Biochemist: The target is a LIM zinc-binding domain-containing protein from Enterococcus, and the sequence may be one domain of it.
Target sequence: MAEERQCYGGQWKVPITPYNRRLYWPPSWIKCDCGELAKQARERKGDRLYANGRYLCNSCHREYEMVYGRNQFILVNENED
The starting antibody, VH and VL, numbered sequentially along each chain: VH: QVQLVQSGAEVKKPGSSVKVSCKASGGTLSIKAVSWVRQAPGQGLEWMGWIRPKYDYPNYAQKFQGRVIITADESSNTAYMELNSLKSEDTAVYYCAKSQNYRDPDGKGLSVDVLAIWGQGTMVTVSS VL: DIVLTQTPLSLPVSLGDQASISCRSSQSLLDSYGNTYLHWYLQKPGQSPKLLIYKGSNRESGVPDRFSGSGSGTDFTLKISRVEAEDLGVYFCSQNLYSPEYTFGAGTKLELK

Folding the sequences together gives this model.
């Protein structure tokens, strides 16, 4: 289930609307289920540095996906269903 | 193992719509992405979009934005793809495919979602 | 947009031959964590695609070891050490560097001479 989480760092406060997404700055860190912080992953995509909406916990290696336009995060689990 | 079974072949007239279903068995679709990929006769593969069924979180390829609607019903473990305003160029086999998430053994890098499990395909023919 | 260029488009072989299929990307498919976003599929006649190789070089479960993937960045190769009749069909490379978008190469048809 996507959940709101405690968020930290580099966030620019702007009104979030369906038509104003490029002005939304996602948090740099979110609170992980293990109690530590999950950091926003940034990577090179082609010629550009890109924040891809993924968050990776350095401690337990849980990975989260941000739901764009919402302050919600999905736990990305293993392949087992 | 998860298996994806799609609805049967359809013949449609131009201007109409089609809705193809993709039912999973042997596991749930819930948090994993389900993509729709089409293949015109004798042609290659074209990704149309995806959804994470549990979160109702669809994403569409730019080419299909505005004509395709991808949905899921978690209770029936079924994903759907609806393509509107059909043209003869939309004649194709439509596949659903479920992502599997692959990560390195050390667990430190990002995982990669890969289309690993495919349905049998649904032929949609658009003719006058 | 990322373009995948497969060569050759048709590869006639005899059974037992080694086959080599190339896929070139217009952009690097490697991220800063070392992941490669290039995958290989086989579509046998009348069937849906099946995943063979993920992340450049990893064989999916159940794929024979005669299939190997290699390459880095922009240039990728799928090799079949000894072609069997079951290996005939169309091979596609695919990429998803900018998830969730997926694109596919045009395909390479592996067929008997």
């Amino acid at each position: 289930m996507a959940e709101e989480r405690q968020c930290y760092g580099g966030q620019w406060k702007v009104p979030i609307t369906p038509y104003n997404r490029r002005l939304y700055w996602p948090p740099s860190w979110i609170k992980c289920d293990c109690g530590e912080l999950a950091k926003q992953a940034r990577e090179r995509k082609g010629d550009r540095l890109y924040a891809n909406g993924r968050y990776l916990c350095n401690s337990c290696h849980r990975e989260y996906e941000m739901v764009y336009g919402r302050n919600q995060f999905i736990l990305v689990n293993e392949n087992e269903d | 193992q998860v298996q994806l079974v799609q609805s049967g072949a359809e013949v449609k007239k131009p201007g109409s719509s089609v809705k193809v279903s993709c039912k999973a068995s042997g596991g749930t679709l819930s948090i994993k992405a389900v993509s729709w990929v089409r293949q015109a006769p004798g042609q290659g593969l074209e990704w149309m979009g995806w959804i994470r069924p549990k979160y109702d979180y669809p994403n569409y390829a730019q080419k299909f934005q505005g004509r395709v609607i991808i949905t899921a019903d978690e209770s029936s473990n079924t994903a759907y793809m609806e393509l509107n305003s059909l043209k003869s160029e939309d004649t194709a086999v439509y596949y659903c495919a479920k992502s599997q998430n692959y990560r390195d053994p050390d667990g430190k890098g990002l995982s990669v979602d890969v289309l690993a499990i495919w349905g049998q395909g649904t032929m949609v023919t658009v003719s006058s | 947009d990322i373009v995948l260029t497969q060569t050759p488009l048709s590869l006639p072989v005899s059974l037992g031959d080694q086959a080599s299929i190339s896929c070139r990307s217009s952009q690097s498919l490697l991220d800063s964590y070392g992941n490669t976003y290039l995958h290989w599929y086989l579509q046998k006649p009348g069937q849906s695609p099946k995943l063979l190789i993920y992340k450049g070089s990893n064989r999916e479960s159940g794929v024979p070891d005669r299939f190997s993937g290699s390459g880095s960045g922009t240039d990728f190769t799928l090799k079949i050490s000894r072609v069997e009749a079951e290996d005939l069909g169309v091979y596609f490379c695919s990429q998803n560097l900018y998830s969730p978008e997926y694109t596919f190469g045009a395909g390479t048809k592996l067929e008997l001479k």
The structures and the binding outcomes here are both computed, not measured, so experiments could disagree. I wonder if you could help me understand the effect of VH Y57->V together with VH G107->F on how well the binder recognises the target. Y57 lies against the target's V67, and the backbone of G107 hydrogen-bonds to the target's H61.

Structural biologist: Recognition is predicted to stay essentially the same, so the baseline is unchanged. V57 only grazes V67, while F107 now rests against H61. VH S111 gains a hydrogen bond to the target's R54, but VL Y33 loses its contact with A41. The gains and losses may simply offset.

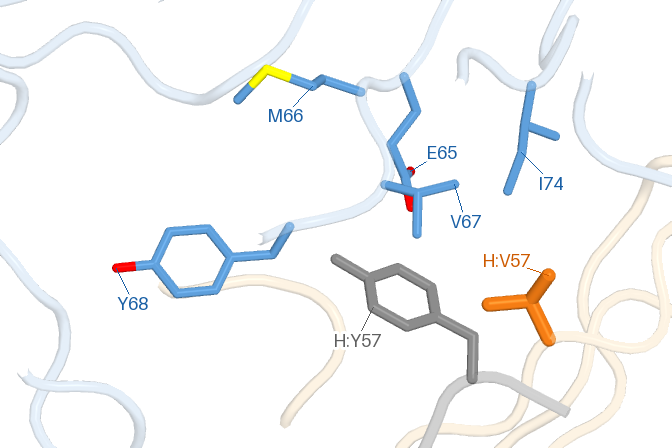
Close-up of VH Y57->V near target residues V67, Y68 and I74, with the old side chain gray, the new one orange and the target blue. Here and below, any dashes link polar atoms that lie close in one sampled model; the text counts only contacts that most of the models share.

Biochemist: I'm worried VL L97->F might wreck binding. Should I be? L97 makes only slight contact with the target's K45.

Structural biologist: No, the prediction is much stronger binding, and F97 joins the baseline. Its own contacts don't explain that: in this model it merely brushes the target's R42. But the binder settles into a shifted pose, where VH I31 and VH Y55 both reach the target's L75 and VH K32 hydrogen-bonds to N77. VH R52 gives up its salt bridge with E65. The benefit may come through the new pose.

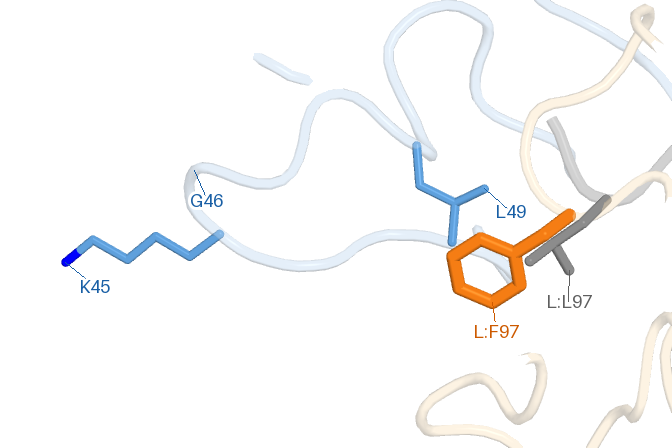
Close-up of VL L97->F near target residues K45, G46 and L49.

Biochemist: Weaker or stronger: the binder with VH Y55->W and VL Y98->H? In the new baseline, Y55 sits on the target's M1, I74 and L75, and its side chain hydrogen-bonds to the backbone of L75. VL Y98 lies against R48.

Structural biologist: Much weaker, by prediction, so both tyrosines stay. The model can't place this variant reliably, which leaves no new contacts to read. Tryptophan lacks tyrosine's hydroxyl, and histidine is a smaller ring, so either change could hurt; the variant can't separate them.

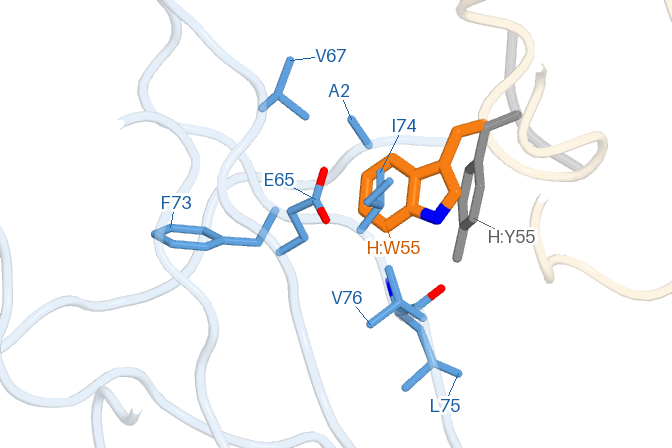
Close-up of VH Y55->W, with the variant laid onto the earlier design's pose, near target residues M66's neighbours V67, I74 and L75.

Biochemist: Should VH G107->M and VL D31->T go into the affinity-maturation round? G107 has no steady contact in the baseline, and D31 just grazes the target's R42.

Structural biologist: Yes; together they are predicted to improve binding, and both enter the baseline. M107 covers H61. T31 hydrogen-bonds to the target's E43 and also touches K45, while its neighbour VL S32 now bonds to the backbone of R44. Removing a negative charge beside E43 probably helps, though the pair doesn't show which mutation matters more.

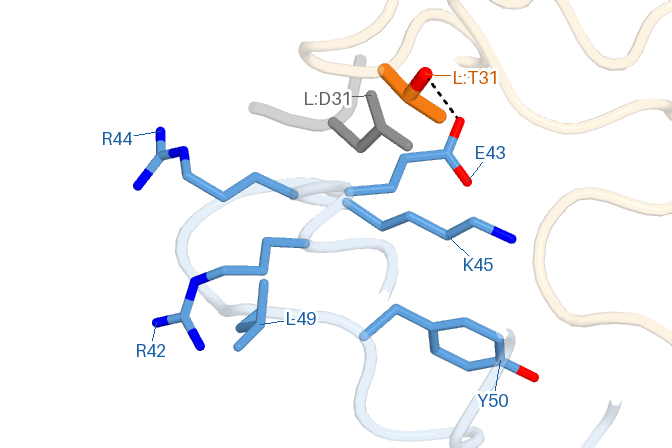
Close-up of VL D31->T near target residues R42, E43, R44 and K45.

Biochemist: I wonder if you could help me understand the effect of VH Y57->L with VH N101->Y on recognition. Y57 now touches the target's V67, Y68 and I74, and N101 rests on N77.

Structural biologist: Recognition is predicted to be about the same, and the baseline stands. L57 keeps only I74, Y101 still rests on N77, and VH K32 loses its hydrogen bond to N77. Leucine is still greasy, which may be enough at this hydrophobic spot.

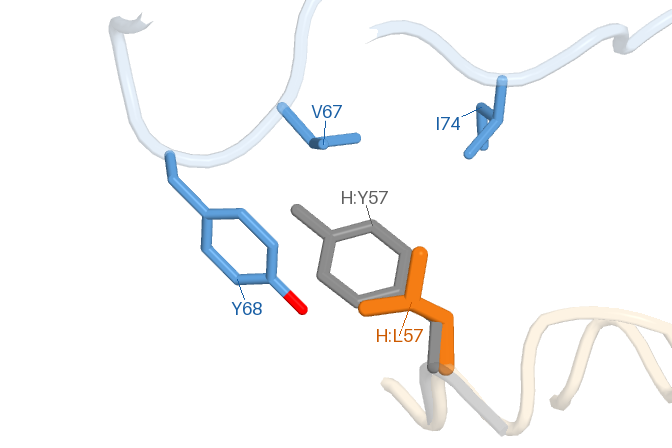
Close-up of VH Y57->L near target residues V67, Y68 and I74.

Biochemist: I'm worried VH N101->Q and VL T31->S might wreck binding. Should I be? N101 contacts the target's N77; T31 hydrogen-bonds to E43 and lies against E43 and K45.

Structural biologist: Yes, binding is predicted to worsen, so neither is kept. Q101 still meets N77, and S31 keeps its hydrogen bond to E43 but loses K45. VH Y57 also loses I74. Serine lacks threonine's methyl group, a plausible part of the loss, but the glutamine may share the blame.

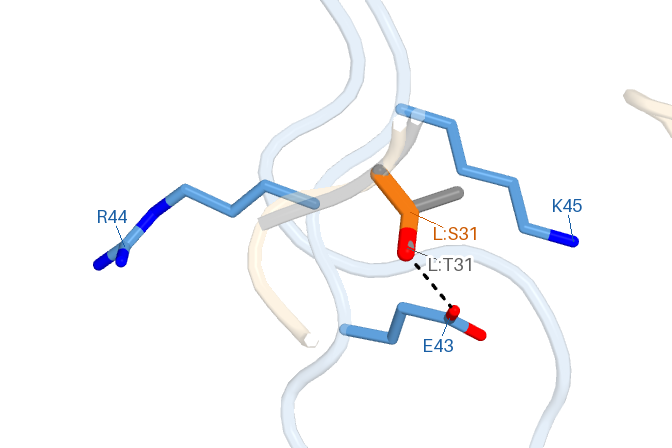
Close-up of VL T31->S near target residues E43, R44 and K45.

Biochemist: Weaker or stronger: the binder with VH N101->Y and VH S111->T? N101 is the residue on N77. S111 hydrogen-bonds to the target's E63 through both backbone and side chain, and its side chain also bonds to N77.

Structural biologist: Weaker, the model suggests, and the baseline holds. On paper the new residues look fine: Y101 adds a hydrogen bond to the backbone of V76, and T111 keeps its bonds while pressing on E63. Elsewhere, VH I31 loses V76 and VH K32 loses its bond to N77. Tyrosine at 101 was tolerated alongside Y57->L, so the bulkier threonine is a suspect, but the contacts don't settle it.

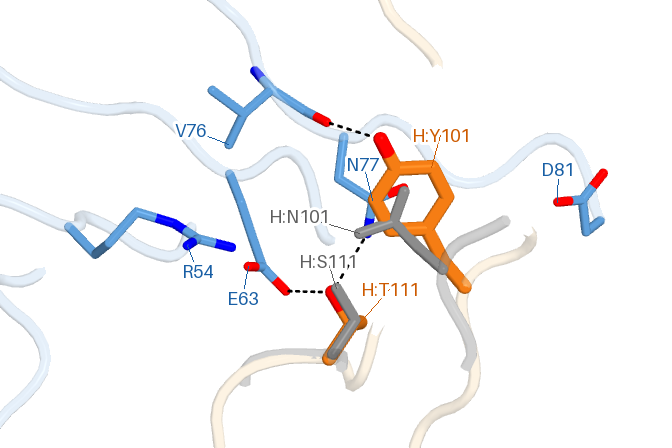
Close-up of VH S111->T and VH N101->Y near target residues R54, E63, V76 and N77.

Biochemist: Should VH I31->K and VL T31->D go into the affinity-maturation round? VH I31 lies on the target's L75, V76 and N77, and VL T31 is the residue bonded to E43.

Structural biologist: Optional; predicted binding is about level, so the baseline is kept. VH K31 forms salt bridges with the target's E78 and E80, replacing the greasy contacts. VL D31 sits close to E43, acid beside acid. The lysine's new charge pairs may be compensating for lost contacts, including VH K32's hydrogen bond to N77.

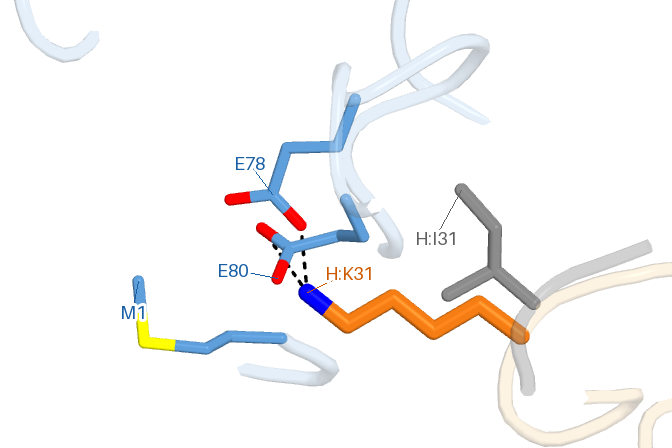
Close-up of VH I31->K, with the old binder laid onto the new pose, near target residues M1, E78 and E80.

Biochemist: I wonder if you could help me understand the effect of VH Y57->H and VL S32->R on recognition. Y57 covers the target's V67, Y68 and I74. S32 pairs backbone to backbone with the target's R44, and its side chain also bonds to that residue's backbone.

Structural biologist: Recognition is predicted to suffer badly, so both are dropped. H57 keeps only Y68, and R32 hardly meets R44 at all. Putting arginine against arginine invites repulsion, a likely contributor, though histidine came along with it.

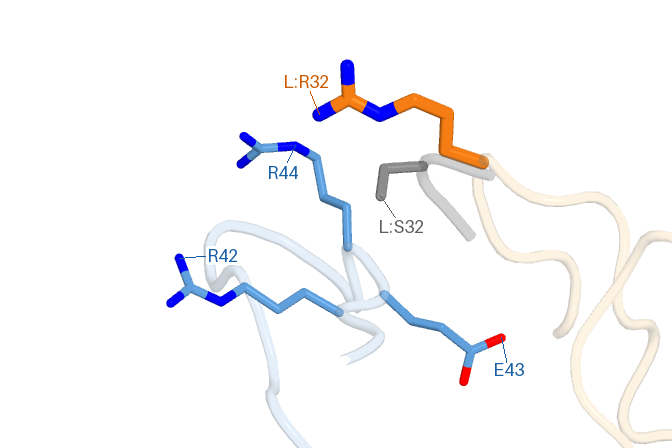
Close-up of VL S32->R near target residues R42, E43 and R44.

Biochemist: I'm worried VH N101->V and VL Y33->N might wreck binding. Should I be? N101 rests on the target's N77. Y33 covers A41, R42 and E43, and its side chain hydrogen-bonds to the backbone of R42.

Structural biologist: Yes, a large loss is predicted, and the baseline stays. V101 only skims V76. N33 keeps the bond to R42's backbone and touches E43, but no longer covers A41. VH R52 regains a salt bridge with E65, evidently without rescuing the variant. Losing the broad aromatic ring at VL 33 may matter, but valine's share is unknown.

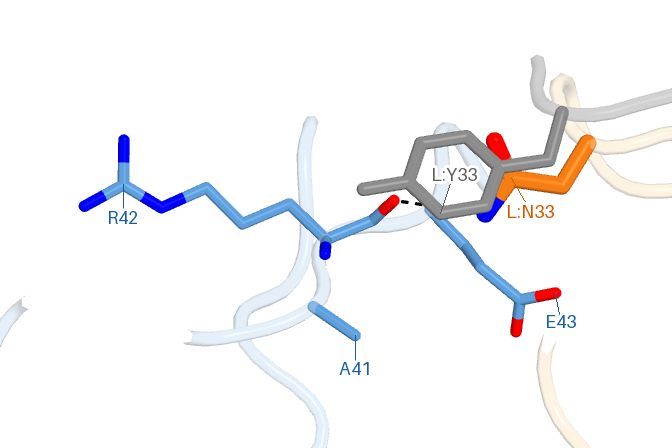
Close-up of VL Y33->N near target residues A41, R42 and E43.

Biochemist: Weaker or stronger: the binder with VH M107->N? M107 sits on the target's H61.

Structural biologist: Neither; predicted binding hardly moves, so methionine stays by default. N107 has no steady contact with the target. As this mutation is alone, it suggests that the contact with H61 contributes little.

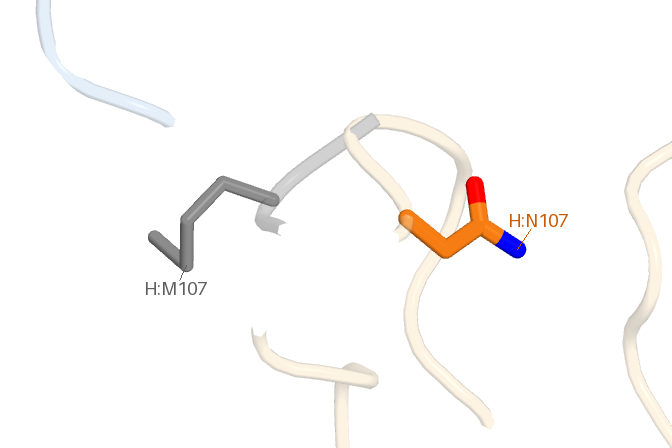
Close-up of VH M107->N, with the old binder laid onto the new pose and no target residue close enough to be drawn.

Biochemist: Should VH L110->P and VH D113->E go into the affinity-maturation round? L110 touches the target's A41, E43 and R54, and D113 only just meets R54.

Structural biologist: Yes; the pair is predicted to improve binding, and both join the baseline. P110 keeps those three contacts and adds L56. E113 forms a salt bridge with R54, though it also sits near the like-charged E65. Glutamate's longer side chain may help it engage R54, but the proline's share can't be separated.

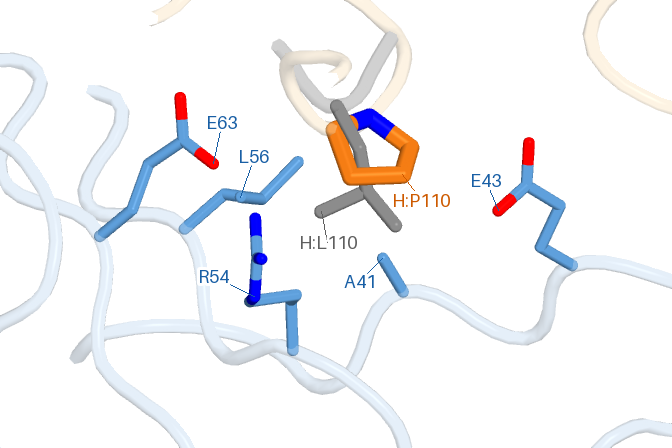
Close-up of VH L110->P near target residues A41, E43, R54 and L56.

Biochemist: I wonder if you could help me understand the effect of VH M107->G and VL T31->D on recognition. M107 is on H61, and T31 bonds to E43 and touches K45.

Structural biologist: Recognition is predicted to suffer severely, so the baseline is unchanged. Neither new residue holds a steady contact, and VH P110 loses E43 and L56. An acid near E43 is a reasonable suspect. Still, aspartate was tolerated beside VH I31->K, and losing the H61 contact was tolerated with M107->N, so the cause may lie in the combination.

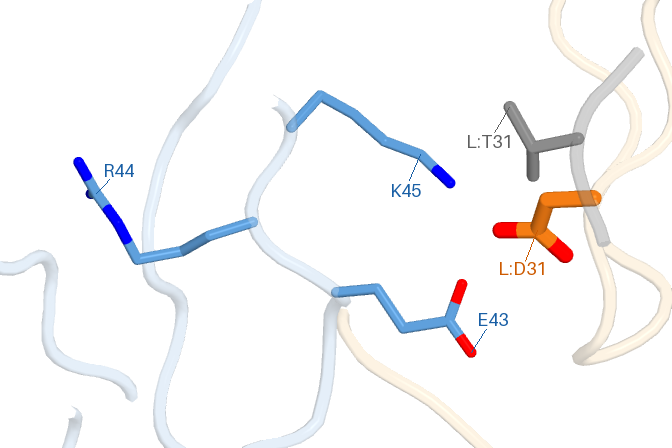
Close-up of VL T31->D near target residues E43, R44 and K45.

Biochemist: I'm worried VH P110->A and VL F97->T might wreck binding. Should I be? P110 covers the target's A41, E43, R54 and L56. F97 now lies on K45 and hydrogen-bonds to it through its backbone.

Structural biologist: Yes, binding is predicted to be far worse, and both mutations are rejected. The model gives no trustworthy placement, so there are no new contacts to compare. Both replacements offer less hydrophobic surface, which may be why, but their effects can't be told apart.

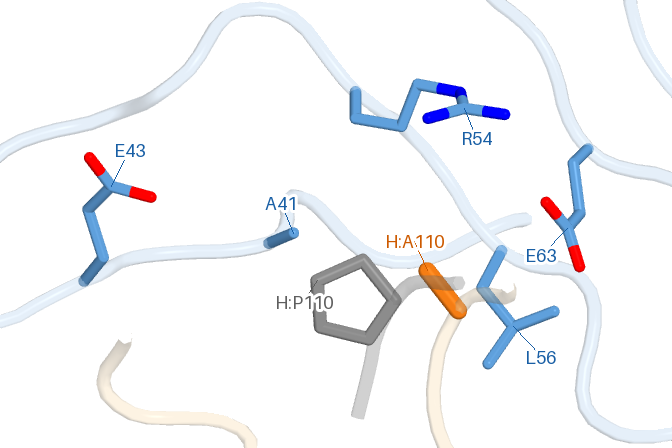
Close-up of VH P110->A near target residues A41, E43, R54 and L56.

Biochemist: Weaker or stronger: the binder with VH Y55->R and VH P110->G? Y55 sits on the target's M1, I74 and L75 and bonds to L75's backbone; P110 is the residue over A41 and L56.

Structural biologist: Much weaker, by prediction, and again without a pose to rely on. Arginine brings charge to a greasy patch, and glycine has no side chain to cover anything. Either could be responsible.

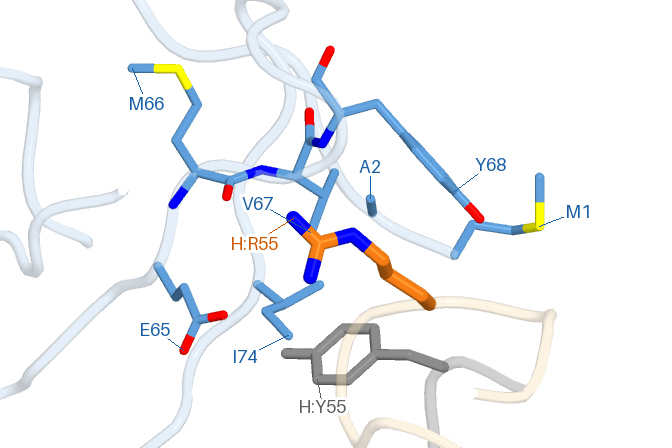
Close-up of VH Y55->R, with the variant laid onto the earlier design's pose, near target residues M1, V67, Y68 and I74.

Biochemist: So which design comes out best overall?

Structural biologist: The baseline carrying VL L97->F, VH G107->M, VL D31->T, VH L110->P and VH D113->E. It is predicted to bind far better than the start.
Final VH and VL: VH: QVQLVQSGAEVKKPGSSVKVSCKASGGTLSIKAVSWVRQAPGQGLEWMGWIRPKYDYPNYAQKFQGRVIITADESSNTAYMELNSLKSEDTAVYYCAKSQNYRDPDMKGPSVEVLAIWGQGTMVTVSS VL: DIVLTQTPLSLPVSLGDQASISCRSSQSLLTSYGNTYLHWYLQKPGQSPKLLIYKGSNRESGVPDRFSGSGSGTDFTLKISRVEAEDLGVYFCSQNFYSPEYTFGAGTKLELK

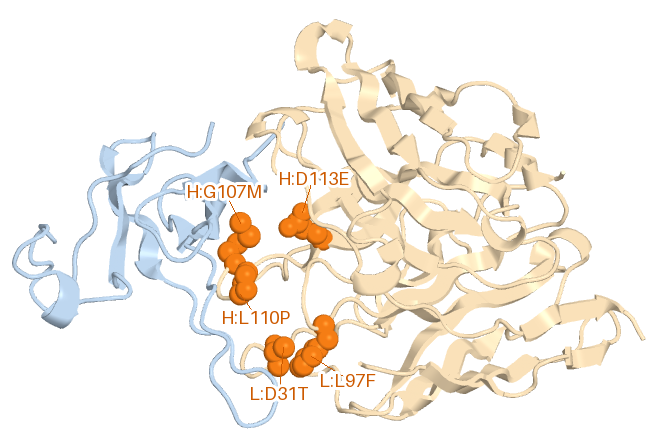
The whole final complex, with the target pale blue, the binder pale orange and the side chains that differ from the start shown as orange spheres.

Biochemist: What does this target want from a binder?

Structural biologist: The predictions favor tyrosine at VH 55, where a ring and a hydroxyl meet M1, I74 and L75; both replacements did badly, each with a partner mutation. They favor proline at VH 110 over A41 and L56, and an acid at VH 113 facing R54. VH R103 pairs with E63 in the final model, but no mutation tests it.

On VL, they favor phenylalanine at 97, the clearest single gain. Tyrosines at 33 and 98 look worth keeping, as does a small polar residue at 32 beside R44. Threonine suits 31, near E43 and K45, though aspartate there gave mixed results.

Some positions are forgiving. VH 57 accepts smaller greasy residues, and VH 107 tolerates asparagine. VH 101 is less clear, since tyrosine was neutral in one pairing and worse in another.

What to avoid, as far as paired mutations can show: arginine against R44, charge on the patch under VH Y55, and trimming VH P110 or VL F97.